The target is a HicB family protein from Candidatus Bipolaricaulota, possibly a single domain of it.

Target sequence: MKKNYRELAKRFEITIFADPDDPNWFCARVPDIPTIFTGGPNPTAALQQAQEAIEGYLTICEEDGLPICKPKPAYTEEITVRLPRDVHRHLLRHAERQGRSIQEVISEILEQELHNQHTSSRRRTVHSNRL

The binder is an 82-residue helical minibinder.

Starting sequence: SEEERLRELIAQARAVQAEIEEKGYATRAQNEEMNRLAEQMAEIAVDSPRLFELAREFLNGYQINLLANAVARVEEIRRARQ

Predicted structure:
């Protein structure tokens, strides 16, 4: 039976932030696996890259007989991220338009995007509100 | 030789990793460079389990994951060309 680290990988904290010198690059860090340094051209891509890197890292650790890094039990209802101003503004606008909390909007967007990455490469239509 | 070139690529990958760790994050250029180095190492390691094990000895688990993924891509490309 092949082991699947996708569920364990989801338990790791991921920090995403814009490169201060490149407005089109988003960096991702994994506090509990400090050697992972990923990124992408947008926050969703950076998140996906970090998730895939964690999953692969855990697989390699198992294959090499190395200790599996256990994520701290930091998965709570609350996480802290730093967002570019325009991303923050877009999220606030989405929440206001729907009469929902920013937390609900963030959770839905992330869940939906992660689902789309699993089911197809089909691009979602998204309105850009970088103005 | 292939081994000498692989050792040079390993050294470059370790140097890039050290620069990233000093800065605390990877720029687009550094991310691309690390991926490029993984692809170049994969062209060598795909044909030699011994050289893959050599790289495993000097690279961290994250870098080995990048290399393994690159090796898989090289194998896919070769299979598609048949």
């Amino acid at each position: 039976m092949k082991k699947n680290y996708r569920e364990l990988a989801k338990r790791f904290e991921i920090t995403i932030f814009a490169d201060p010198d490149d407005p089109n690059w988003f960096c991702a860090r994994v506090p509990d696996i400090p050697t992972i340094f990923t990124g992408g051209p947008n926050p969703t891509a950076a998140l996906q890259q970090a998730q895939e890197a964690i999953e692969g890292y855990l697989t390699i650790c198992e294959e090499d007989g190395l200790p599996i890094c256990k994520p701290k039990p930091a998965y709570t209802e609350e996480i802290t991220v730093r967002l570019p101003r325009d991303v923050h503004r877009h999220l606030l606008r989405h929440a206001e338009r729907q009469g929902r909390s920013i937390q609900e909007v963030i959770s839905e967007i992330l869940e939906q995007e992660l689902h789309n990455q699993h089911t197809s490469s089909r691009r979602r239509t998204v309105h850009s509100n970088r103005l | 030789s292939e081994e000498e070139r692989l050792r040079e690529l390993i050294a470059q990958a370790r140097a890039v990793q050290a620069e990233i760790e000093e800065k605390g994050y990877a720029t687009r250029a550094q991310n691309e460079e690390m991926n490029r180095l993984a692809e170049q190492m994969a062209e060598i390691a795909v044909d030699s389990p011994r050289l893959f094990e050599l790289a495993r000895e000097f690279l961290n688990g994250y870098q080995i994951n990048l290399l393994a993924n690159a090796v898989a891509r090289v194998e896919e490309i070769r299979r598609a060309r048949q």

The target's site spans strands and loops, including W25, R29 and T35 to G39, and a helical stretch from E52 to D64. All structures and binding effects here are computed predictions, not measurements.

Mutations are always in the binder. Each round alters the working design, the best so far, and is compared with it.

## Round 1

Q: What is the predicted binding consequence of I20H+R28P?

A: Decline, and a large one. Binder I20 in helix 1 rests against target F37, and binder R28 in helix 2 against target W25. The variant has no reliable bound arrangement. Histidine adds polarity to a greasy contact and proline can disturb a helix, so either could be responsible.

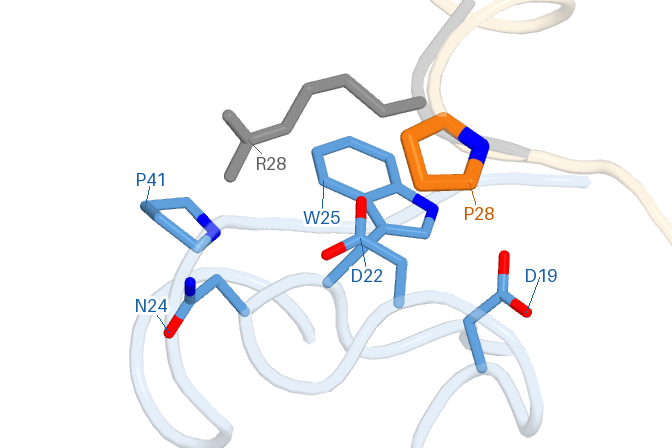
R28P, overlaid on the earlier design's pose near target D22, N24 and W25, with the old side chain gray, the new one orange and target residues blue. The close-ups each come from a single predicted structure, whose polar contacts are dashed; the discussion ignores those that don't recur across predictions.

## Round 2

Q: Does predicted binding rise after G24D+A26D?

A: No, it falls sharply. These binder loop residues use their backbones to hydrogen-bond with the target, G24 to R29 and A26 to W25. With two aspartates, the binder cannot be placed with confidence. The added charge or bulk may upset the loop's fit.

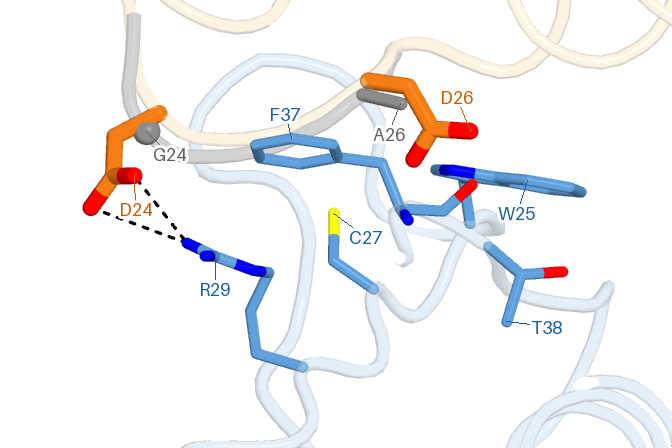
G24D+A26D with target W25, C27, R29 and F37.

## Round 3

Q: True or false: Y62H would impair recognition of the target?

A: False; recognition is predicted to improve. Binder Y62 in helix 4 touches target I36, T38 and A53 and hydrogen-bonds to the F37 backbone. Histidine keeps only the I36 contact, so the contacts do not explain the gain, though a smaller ring may fit more easily. Y62H enters the working design.

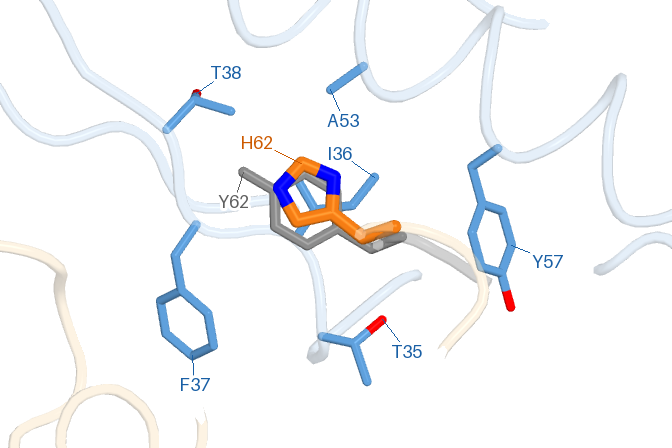
Y62H among target I36, F37, T38 and A53.

## Round 4

Q: After I20D+R28P, is the binder expected to attach better than before?

A: No, it is expected to attach far less well, with no credible pose. In the working design, binder I20 meets target F37, while binder R28 lies against target W25, forms a salt bridge with D22 and hydrogen-bonds to the N24 backbone. Aspartate is a poor partner for an aromatic face, but proline is present again, so the blame cannot be divided.

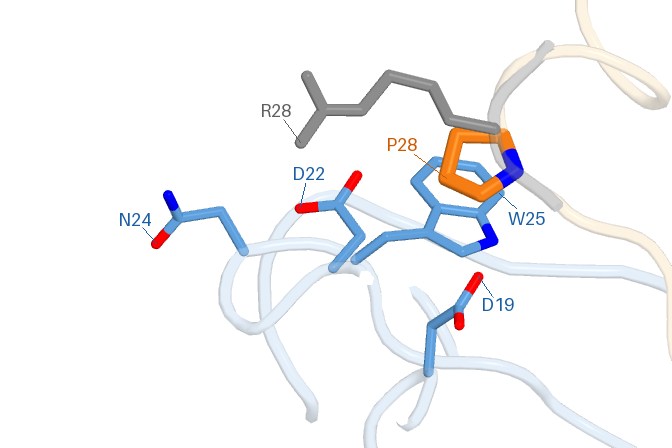
R28P, superimposed on the earlier design's pose, beside target D22, N24 and W25.

## Round 5

Q: After H62K, how well is the binder predicted to bind?

A: Much less well than before. Lysine reaches target A53 instead of I36, and binder N60 loses contact with target T35. This largely nonpolar spot probably accepts a ring, whether tyrosine or histidine, more readily than a flexible, charged chain. H62 stays.

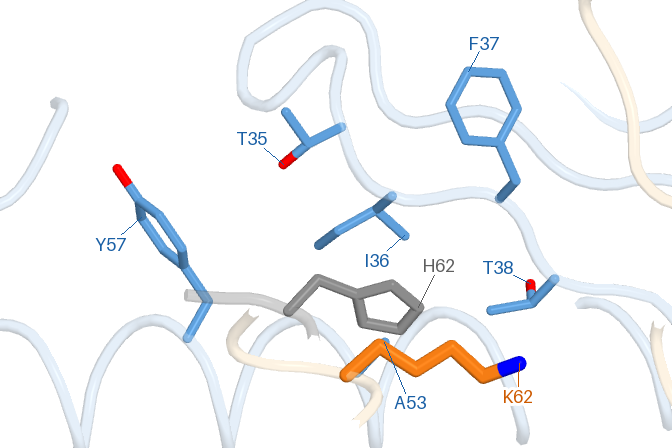
H62K near target T35, I36 and A53.

## Round 6

Q: What does N31L do to the modelled interaction?

A: Nothing notable; the interaction holds. Binder N31 in helix 2 leans on target W25, and leucine keeps that contact while also reaching T38. A nonpolar side chain suits these neighbours, but the extra contact brings no clear gain, and N31 remains for now.

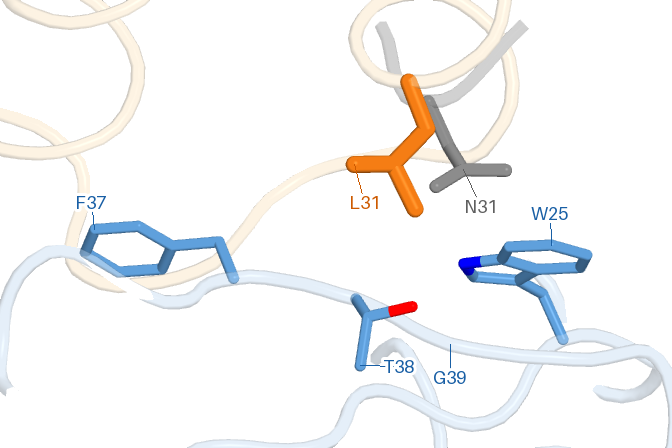
N31L beside target W25 and T38.

## Round 7

Q: What verdict describes the predicted effect of G24S on binding?

A: None. Serine preserves the hydrogen bond from the binder's loop backbone to target R29. The loop evidently does not need glycine's special flexibility here, but with no gain, G24 is kept.

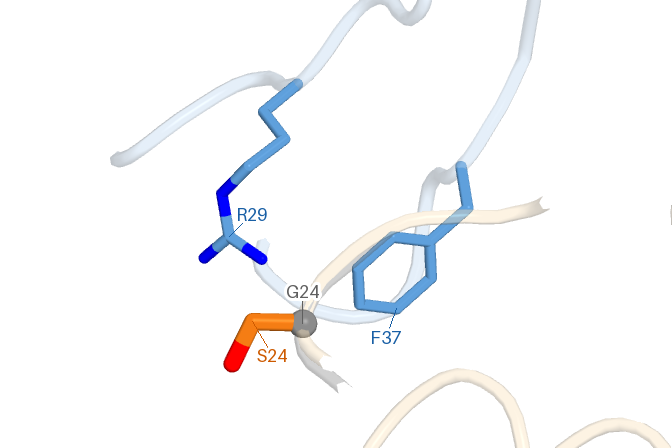
G24S with target R29 and F37.

## Round 8

Q: Does computed binding rise with R56Y+N65H?

A: No, it falls. Binder R56 in helix 3 trades its salt bridge with target D64 for tyrosine's hydrogen bond and packing against I60 and D64. In helix 4, histidine sits against target G56 as N65 does. Binder R28 also loses its bond to the target's N24 backbone. The missing charge pair may matter, but neither mutation is tested alone.

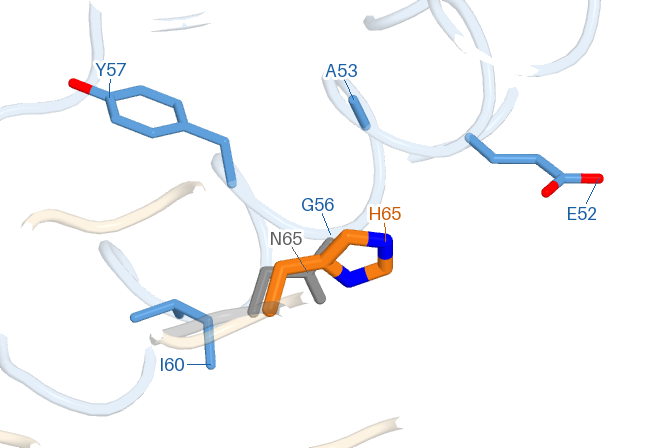
N65H near target A53, G56 and I60.

## Round 9

Q: Is it true that Q17E+R56Y would impair recognition of the target?

A: True; recognition is predicted to suffer greatly. Binder Q17 in helix 1 hydrogen-bonds to the backbone of target T35, whereas glutamate only grazes T35 and F37. Y56 again replaces the D64 salt bridge with a hydrogen bond and packing. The drop exceeds that of round 8, plausibly because glutamate, unlike glutamine, cannot donate a hydrogen bond to a backbone carbonyl.

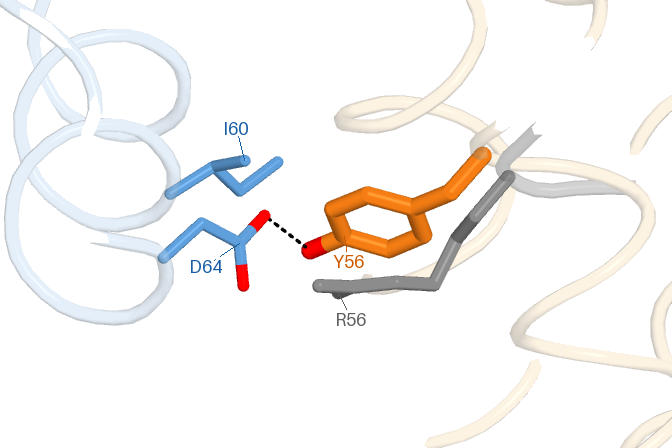
R56Y with target I60 and D64.

## Round 10

Q: Does the modelled binder attach better after G24A?

A: No, about as before, so G24 stays. Alanine, like serine, retains the backbone bond to target R29. Small side chains seem interchangeable at this loop position, as one might expect when the main chain makes the contact.

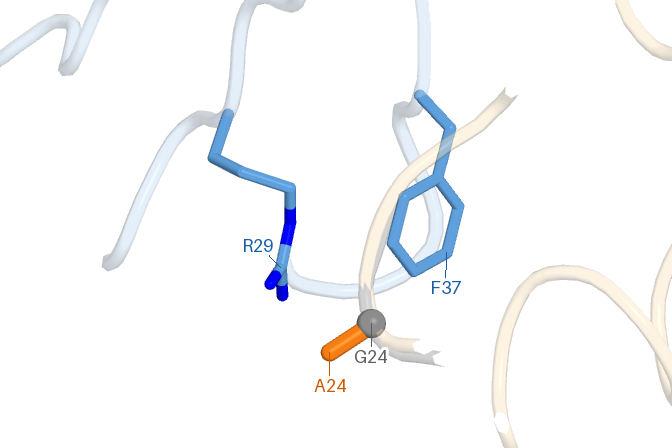
G24A next to target R29 and F37.

## Round 11

Q: After N31L+G61P, how well is the binder expected to bind?

A: Probably better than before. Binder L31 again touches target W25 and T38. At the start of helix 4, binder G61 only brushes target Y57 and I60, while proline nestles against both and C61. Binder N60 loses its T35 contact.

Since N31L alone is neutral, proline probably drives the gain, alone or together with leucine. Its ring offers nonpolar surface, and its rigidity often suits a helix's first turn. Both mutations join the working design.

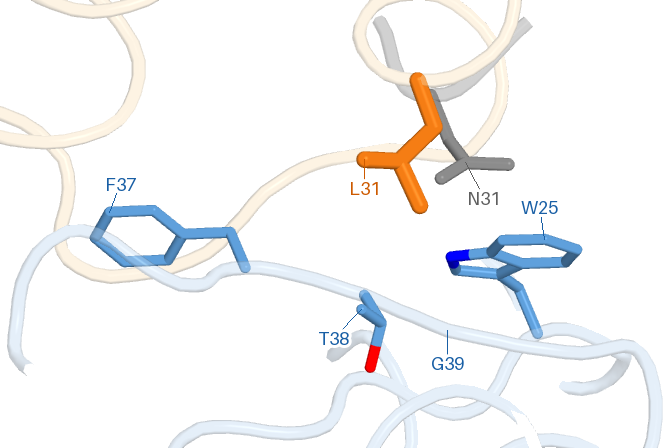
N31L, one of this round's mutations, with target W25 and T38.

## Round 12

Q: What is R28K+R56H predicted to do to the interaction?

A: Little; the interaction holds, and neither mutation is adopted. Binder K28 rests on target W25 as arginine does. Binder H56 hydrogen-bonds to target D64 in place of the salt bridge. That bridge thus looks dispensable here, and its loss alone may not explain the declines in the tyrosine variants.

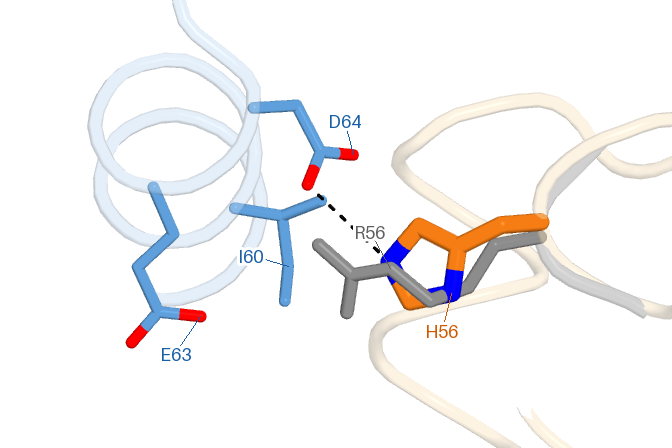
R56H near target I60, E63 and D64.

## Round 13

Q: What is the computed binding consequence of E2D?

A: None. Binder position 2, early in helix 1, makes no lasting contact with the target as either glutamate or aspartate. The swap keeps the charge and merely shortens the side chain. E2 is retained.

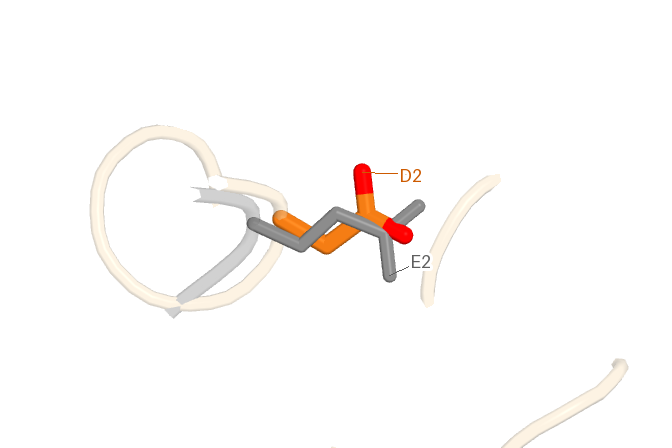
E2D, with no target residue close enough to draw.

## Round 14

Q: Does predicted binding go up after R28L+L31I?

A: No, it stays flat, and the working design is unchanged. Binder L28 still lies against target W25, and binder I31 meets W25 and T38 as leucine does. Position 28 apparently needs no positive charge, with a hydrocarbon side chain serving about as well against tryptophan.

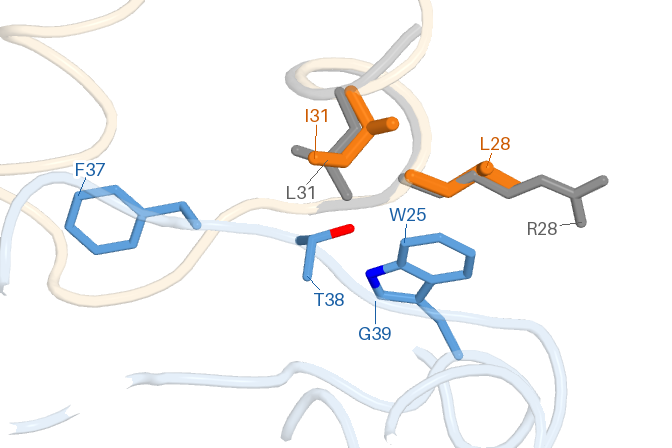
R28L+L31I around target W25 and T38.

## Round 15

Q: Q30L would impair recognition of the target: true?

A: Not true; predicted recognition stays steady. Although it neighbours L31 in helix 2, binder position 30 has no consistent target contact before or after. Leucine's nonpolar surface finds no partner on the target, and Q30 is kept.

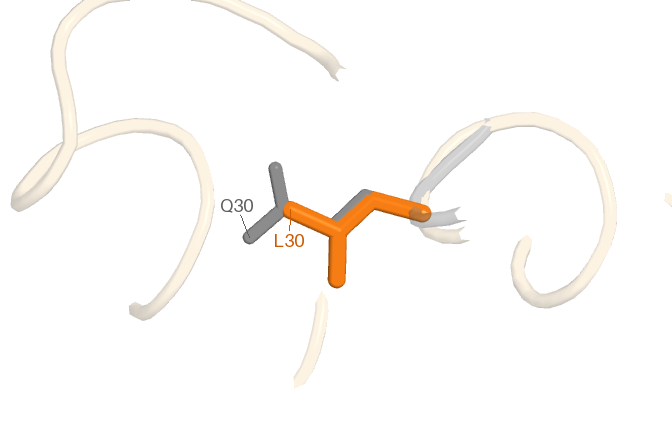
Q30L, with no target residue near enough to show.

## Round 16

Q: With R28Y+L31F, is the binder predicted to attach better?

A: No, about as well as before. Binder Y28 touches target W25, and binder F31 touches W25 and T38, the same partners as their predecessors. This patch seems roomy enough for aromatic rings without rewarding them, so R28 and L31 remain.

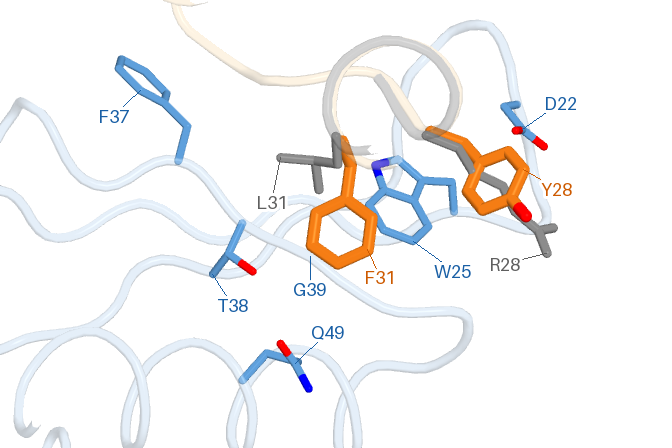
R28Y+L31F with target D22, W25 and T38.

## Round 17

Q: After Y25R+E76A, how well does the modelled binder bind?

A: Probably about as well as before. Binder Y25, in the loop, lies against target F17, P20 and C27. Arginine keeps those contacts and adds packing against D19 and salt bridges to D19 and D21. Binder position 76 in helix 4 has no stable target contact either way. The exposed charge pairs may offer little over contact with water. Neither mutation is carried forward.

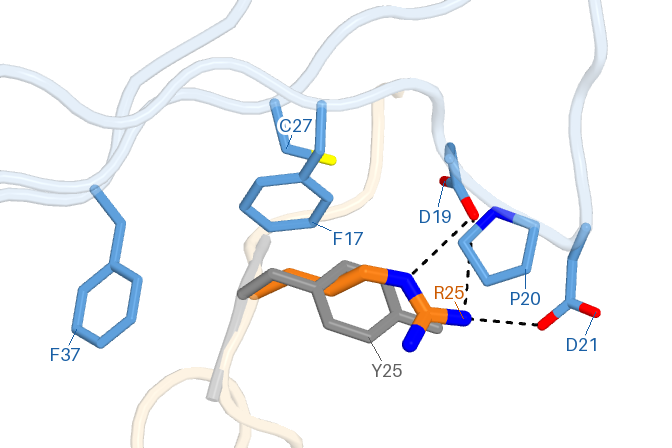
Y25R among target F17, D19, P20, D21 and C27.

## What the target wants

The best design overall carries N31L+G61P+Y62H. It is predicted to bind far better than the starting design, with a confidently modelled interface.

Final sequence: SEEERLRELIAQARAVQAEIEEKGYATRAQLEEMNRLAEQMAEIAVDSPRLFELAREFLNPHQINLLANAVARVEEIRRARQ

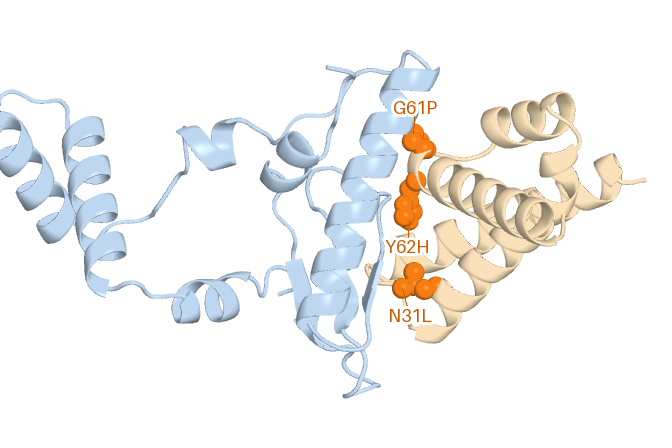
The final complex, target pale blue and binder pale orange, with side chains that differ from the start as orange spheres.

The predictions favor a proline at binder position 61, against target Y57, I60 and C61, followed by histidine at 62, against I36. Tyrosine at 62 does less well, and lysine poorly. Nearby, binder I64 and N65 cover target I60 and G56.

In helix 1, the favored design keeps Q17 as a hydrogen-bond partner for the target's T35 backbone, with I20 and E21 against target F37. The binder's loop accepts glycine, alanine or serine at 24, whose backbone bonds to target R29. Tyrosine or arginine at 25 can cover target F17, P20 and C27.

Around target W25, binder positions 28 and 31 accept varied side chains that provide packing surface: arginine, lysine, leucine or tyrosine at 28, and leucine, isoleucine or phenylalanine at 31. Arginine or histidine at binder position 56 can engage target D64.

Besides H62K, the predictions argue against R28P combined with a polar residue at 20, aspartates at both 24 and 26, and R56Y paired with Q17E or N65H, although these pairs leave individual blame uncertain. The changes tried away from the interface, at 2, 30 and 76, bring no predicted benefit.